# Side-chain substitutions in a minibinder against an ABM domain-containing protein

The target is an ABM domain-containing protein from Acinetobacter nectaris.

Target sequence: MINIIATIAFDQSEIQRAQEKLQRMLLPSRAEKGNIQYLLYQDQTEKGCFVFYEIWENLNAFEQHKESSHFCQLIEYVNEHAKHVDIKQLSSLDV

Starting binder sequence: SIEEEVRALQARVEAASTAEEVLEAFEALSELKEKMPSHGSRYVGDMLQMNVSLKRKARDLIAASGGGVDAERLEAALRRN

Predicted complex (target, then binder):
Amino acid sequence: MINIIATIAFDQSEIQRAQEKLQRMLLPSRAEKGNIQYLLYQDQTEKGCFVFYEIWENLNAFEQHKESSHFCQLIEYVNEHAKHVDIKQLSSLDV
Amino acid sequence: SIEEEVRALQARVEAASTAEEVLEAFEALSELKEKMPSHGSRYVGDMLQMNVSLKRKARDLIAASGGGVDAERLEAALRRN
Repeated sequence: MINIIATIAFDQSEIQRAQEKLQRMLLPSRAEKGNIQYLLYQDQTEKGCFVFYEIWENLNAFEQHKESSHFCQLIEYVNEHAKHVDIKQLSSLDV
Repeated sequence: SIEEEVRALQARVEAASTAEEVLEAFEALSELKEKMPSHGSRYVGDMLQMNVSLKRKARDLIAASGGGVDAERLEAALRRN
């Protein structure tokens, strides 16, 4: 399984539009083959900070996600509007 | 290899602290993007993270400078990227 945590931060003036853009990822991503989980969170204190938590069945499923039209549209928005991006691919230590 | 170039550029972006270093890193990032049509999807996240990091560094340098030639060059880089 491929575990992803993506943290994306925006300026306060952009929070509402950013939330709407990021929320549009949820249903299309969950419909992709090999998506196990696709969640979006907002920091309770730093309201411009959003976190995706994603689980993909395998690397091929994650690579196909990154080629999707909804992913490419999000990347264009994030490149133009985000002030910080951090993406981590994680190994599960679950037993 | 492309992976080695990406990792080298990531280290360069992390270390960049002057206007010239940030501007040179923007150029290096643009050049690397042109080399990657067969690998674009694999490294799109890494390229995005580097670009957003450079834009933040550019904004911080502009704010610290109070204006000038370097600020104008950094503002132009922000518009292009």

All structures and effects on binding described here are computed, not measured.

## 1. What does G45W do?

Binder G45, in the third helix, has no side chain and only grazes target I87. With tryptophan there, predicted affinity is higher, and this design becomes the current lead.

W45 lies against target A6, I8, F71, I75, V85 and I87, while binder Q49 gains a hydrogen bond to the backbone of target V85. The large ring probably helps by covering a hydrophobic patch that glycine leaves bare.

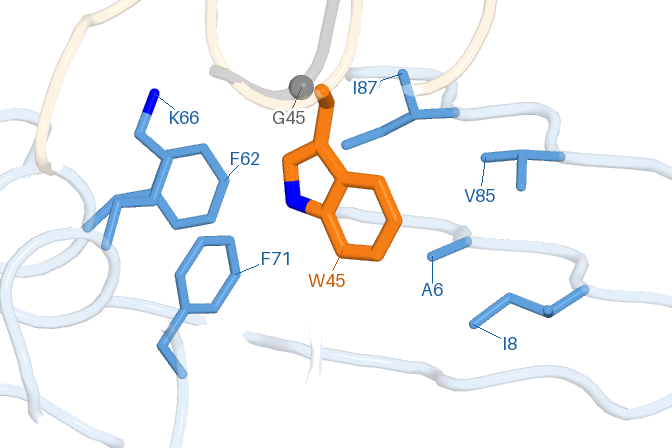
G45W beside target A6, I8, F71, V85 and I87, with the old residue in gray, the new one in orange and the target's residues in blue. Each close-up shows one of several predicted models, with close polar atoms joined by dashes; the text follows the consensus of the predictions, so the two can differ.

## 2. How does Q49L fare?

Binder Q49 rests on target V85 and hydrogen-bonds to its backbone. Computed binding goes down sharply with leucine, so glutamine stays.

The model no longer places the binder reliably. Leucine's side chain cannot form hydrogen bonds, and a polar tip may suit this spot beside the target's strand better.

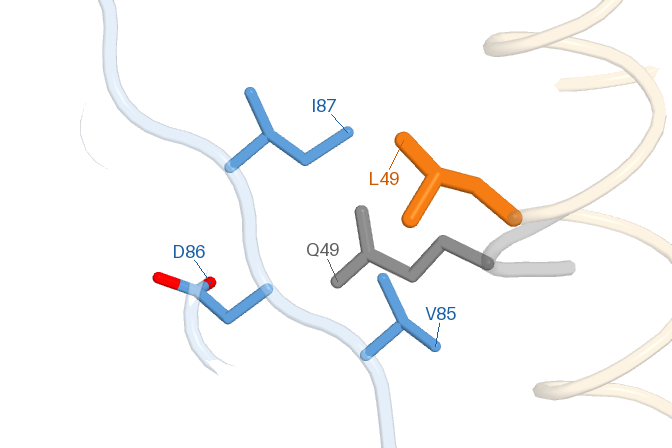
Q49L with target V85, D86 and I87.

## 3. What is the effect of N51H?

Binder N51, also in the third helix, hydrogen-bonds to target N79. The histidine design ranks lower and is set aside.

H51 still bonds to target N79, but the backbone of binder N81 no longer does. The bulkier ring may disturb the arrangement that lets both binder residues reach the same partner.

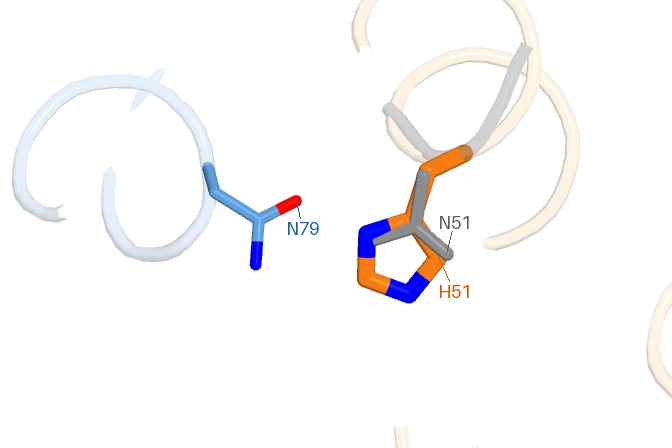
N51H with target N79.

## 4. What happens with R42Q+L48N?

Binder R42 bonds through its backbone to target K66, and binder L48 nestles against target I75, V78, N79 and V85. Together the substitutions are expected to reduce affinity greatly, and neither is kept.

No dependable pose emerges. A polar asparagine would suit the largely hydrophobic surroundings of position 48 poorly, but the arginine is removed too, so the loss cannot be assigned to either change.

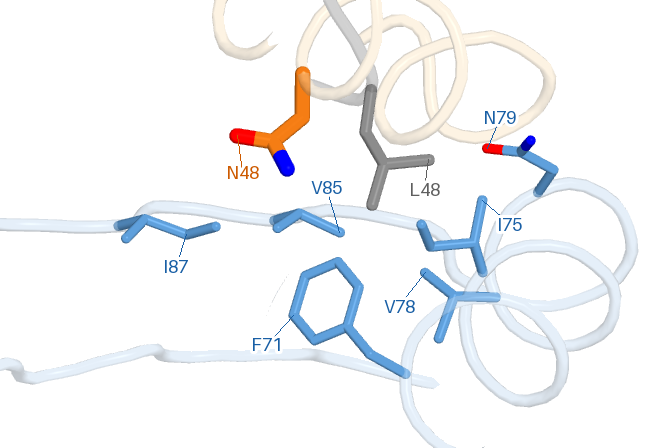
L48N with target I75, V78, N79 and V85.

## 5. Where does V52L+K55D rank?

In the third helix, binder V52 sits on target K83, H84 and V85, and binder K55 hydrogen-bonds to the backbone of target N79. The pair ranks far lower than the current lead and is dropped.

The binder's placement becomes uncertain. Leucine may crowd the strand, and aspartate cannot donate a hydrogen bond to a backbone carbonyl as lysine can. Either could contribute.

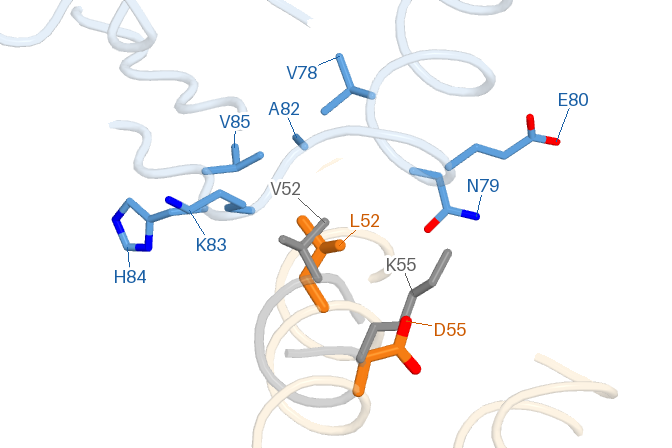
V52L and K55D with target N79, K83, H84 and V85.

## 6. What about V52A+N81W?

Binder V52 contacts target K83, H84 and V85, while N81, the binder's terminal loop residue, makes a backbone hydrogen bond to target N79. Predicted affinity is much lower after these substitutions, so the current lead stands.

The model yields no trustworthy complex to inspect. Alanine offers less surface for packing, and tryptophan might displace the chain end, but their effects are not separated here.

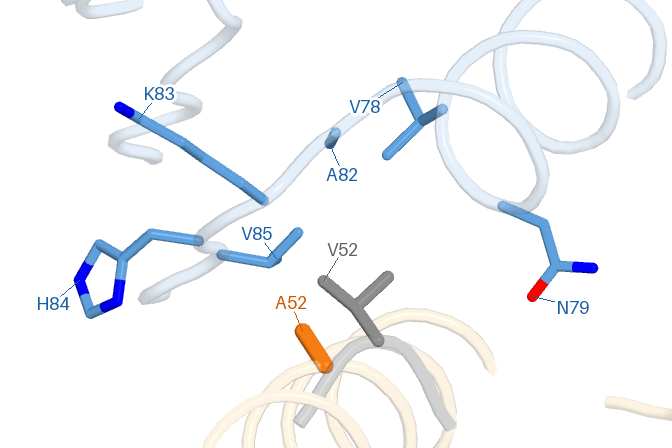
V52A with target K83, H84 and V85.

## 7. What does S38G change?

Binder S38, in the second helix, makes no lasting contact with the target. Glycine here is expected to enhance affinity, and it joins W45 in the current lead.

G38 has no stable target contact either. Nearby, however, binder S41 gains hydrogen bonds to the side chain and backbone of target E63, and its own backbone bonds to target K66. Glycine permits backbone angles that other residues resist, which may let the start of the third helix settle against the target.

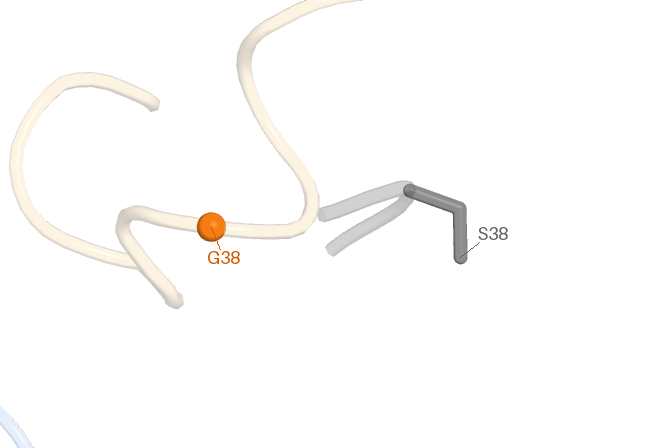
S38G, with the old binder laid onto the new pose and no target residue near enough to be drawn.

## 8. How does Q49E compare?

In the current lead, binder Q49 simply leans on target V85. With the similarly shaped glutamate, computed binding goes down, and the substitution is not retained.

E49 keeps the contact with target V85 but brings a negative charge close to target D86. Repulsion between the carboxylates is the likely cost.

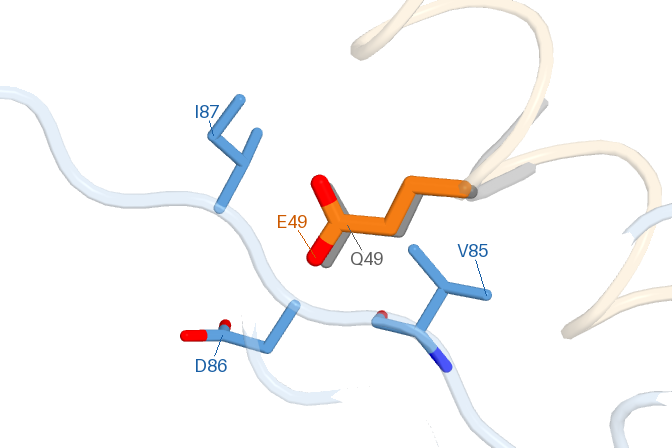
Q49E with target V85, D86 and I87.

## 9. What comes of Q49K+R56D?

Binder Q49 touches target V85, and binder R56, farther along the same helix, just brushes target K83. This design ranks higher, and both substitutions are carried forward with G38 and W45.

K49 lies against target V85 and D86 and forms a salt bridge with D86, while D56 remains at the fringe of target K83. Binder V44 picks up target I75 as binder W45 lets it go, and binder L48 gains contact with target V85. The salt bridge is an appealing explanation, given the result with glutamate, but neither substitution is tested alone.

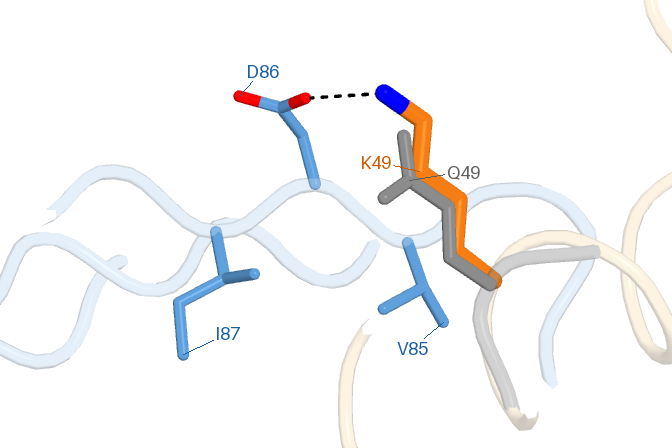
Q49K with target V85, D86 and I87.

## 10. How does R42S+R59F turn out?

The backbone of binder R42 now bonds to target E63 and K66, whereas binder R59, in the third helix, only skims target E80 and A82. Computed binding drops steeply with this pair, and both arginines stay.

The model finds no convincing pose. Each substitution removes a positive charge near a target glutamate, which may matter, though there are no reliable new contacts to check this against.

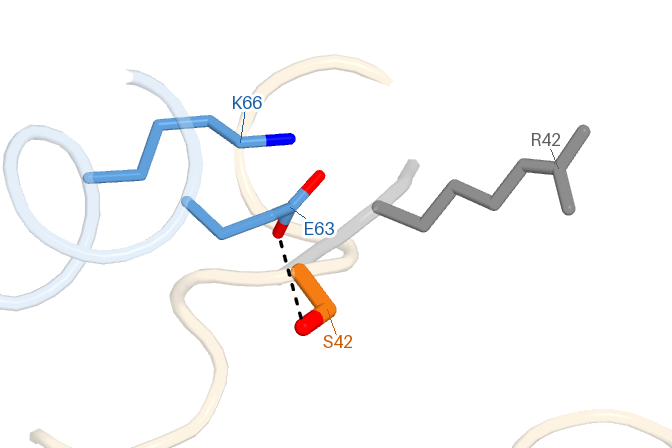
R42S with target E63 and K66.

## 11. What does V44A+R59A do?

Binder V44 presses against target F71 and I75, and binder R59 lightly touches target E80 and A82. Predicted affinity is far lower with the alanines, which are discarded.

A44 reaches only target F71, and A59 has no persistent contact. Binder H39 now meets target C72, but binder S41 loses its bonds to target E63 and its packing against target K66. Trimming the valine may let this end of the helix shift, although A59 could share responsibility.

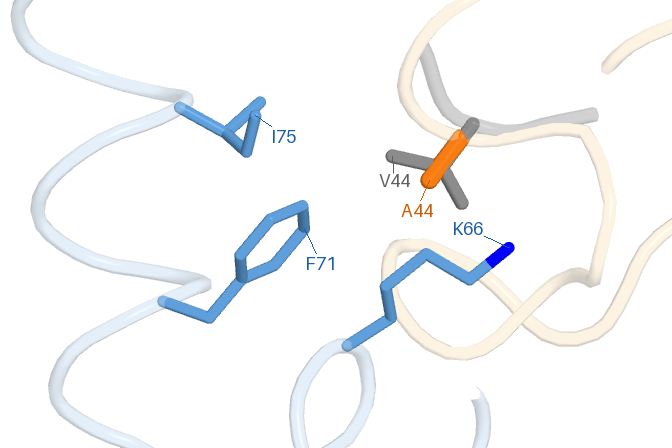
V44A with target K66, F71 and I75.

## 12. What follows from S41H?

Binder S41 hydrogen-bonds to the side chain and backbone of target E63, and it both rests on target K66 and bonds to it through its own backbone. Histidine is expected to reduce affinity, so serine remains.

H41 makes only glancing contact with those residues, and binder R42 loses its backbone bond to target E63. Serine's small hydroxyl group seems to allow a close approach that a ring cannot.

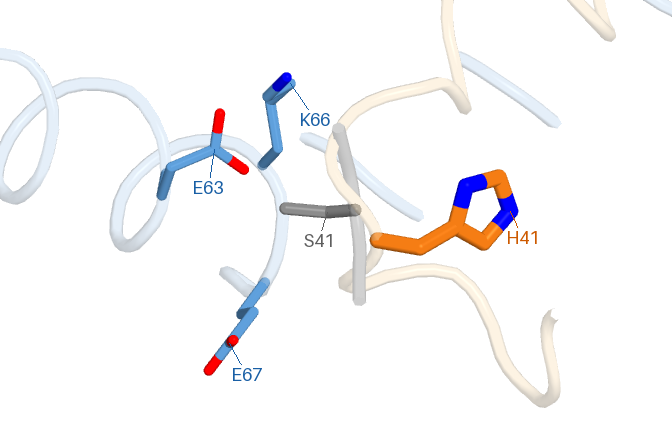
S41H with target E63, K66 and E67.

## 13. How does N81K rank?

Binder N81 ends the chain with a backbone hydrogen bond to target N79. The lysine version ranks lower, leaving the current lead unchanged.

K81 hardly reaches target N79, and the bond is gone. Lysine has the same backbone atoms, so the side chain presumably influences where the chain end lies.

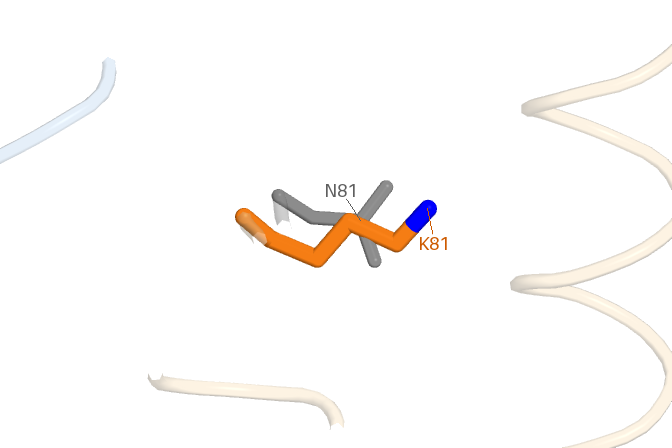
N81K, with no target residue close enough to be shown.

## 14. What is the effect of S41D+V52L?

Binder S41 bonds to target E63 and K66, and binder V52 covers target A82, K83, H84 and V85. Predicted affinity is much lower for the combination, and it is not adopted.

D41 keeps only a faint contact with target K66, and L52 trades target K83 for N79. Binder R42 loses its bond to target E63 and binder K49 its packing on target D86, though binder W45 regains target I75. Aspartate may be repelled by target E63, and leucine may nudge the helix, but their shares are unknown.

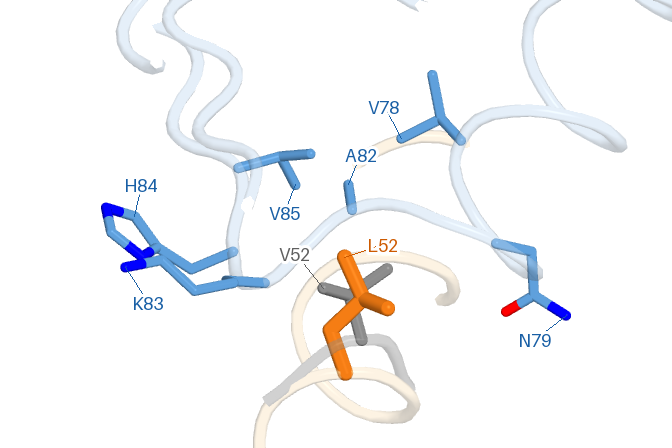
V52L with target N79, A82, K83, H84 and V85.

## 15. What happens with W45L?

Binder W45 spans target A6, I8, F71, V85 and I87. With leucine, computed binding is about the same, and the current lead keeps tryptophan.

L45 contacts target K66, F71 and I87, while binder V44 loses target I75 and binder L48 loses target V85. The contacts alone do not explain the tie. Leucine may cover enough of the hydrophobic patch to make a ring unnecessary.

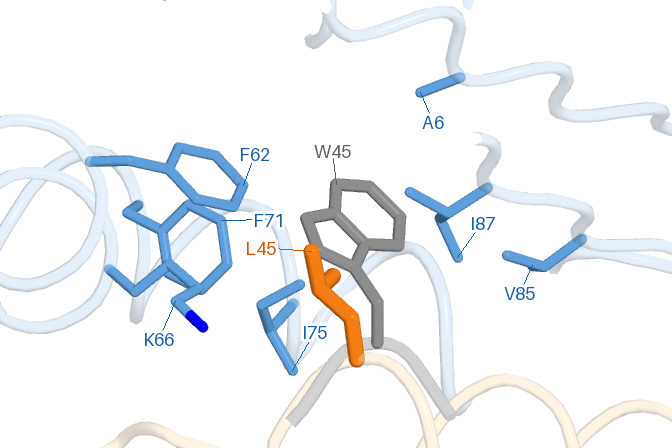
W45L with target A6, K66, F71, V85 and I87.

## 16. How does R42L fare?

Binder R42 hydrogen-bonds to target E63 and K66 through its backbone. Leucine is expected to reduce affinity substantially, so arginine is retained.

L42 keeps only the bond to target K66. Binder S41 also loses its bond to the backbone of target E63 and its packing on target K66. Arginine's charge may help position this helix end near target E63, which would fit the poor results of the pairs containing R42Q and R42S.

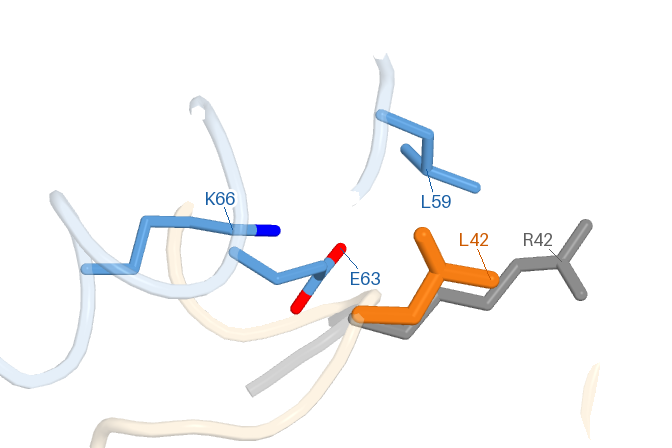
R42L with target L59, E63 and K66.

## 17. What comes of S41H+W45I?

Binder S41 bonds to target E63 and K66, while binder W45 lies on target A6, I8, F71, V85 and I87. This design ranks far lower, and neither substitution is kept.

H41 has no stable contact, and I45 sits against target F62, K66, F71 and I87. Binder K49 gains target I87, but binder R42 loses its bond to target E63 and binder V44 leaves target F71 and I75. The drop exceeds that of S41H alone, suggesting that isoleucine, which branches close to the backbone, adds a cost in this setting.

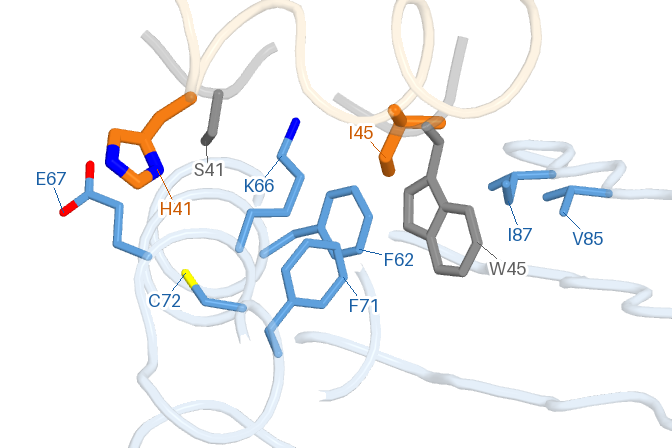
W45I and S41H with target F62, K66, F71 and I87.

## What this target wants from a binder

The best overall is design 9, which carries S38G+G45W+Q49K+R56D. Its predicted affinity is far higher than that of the starting binder, and its interface is modelled with confidence.

Final binder sequence: SIEEEVRALQARVEAASTAEEVLEAFEALSELKEKMPGHGSRYVWDMLKMNVSLKDKARDLIAASGGGVDAERLEAALRRN

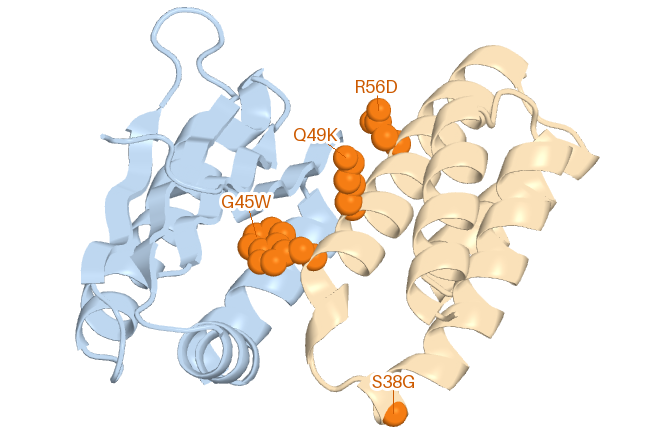
The whole final complex, with the target in pale blue, the binder in pale orange and the side chains that differ from the start as orange spheres.

The predictions favor a helix with a hydrophobic center and polar contacts on either side. Binder position 45 needs a sizeable nonpolar side chain against target F71 and I87, with tryptophan and leucine performing about equally. Binder V44, L48 and V52 extend the packing across target I75, V78 and V85, though each is changed only in pairs.

At the start of that helix, the predictions favor a small serine at binder position 41 and arginine at 42, facing target E63 and K66, with glycine just before them at 38. Lysine at binder position 49 complements target D86, with the caveat that it arrives together with D56. Binder N51, K55 and N81 supply hydrogen bonds to target N79.

The computed results argue against glutamate or leucine at binder position 49, histidine at 41 or 51, leucine at 42 and lysine at 81. They also counsel care with residues that bond only through their backbone, since changing those side chains can still lower predicted affinity.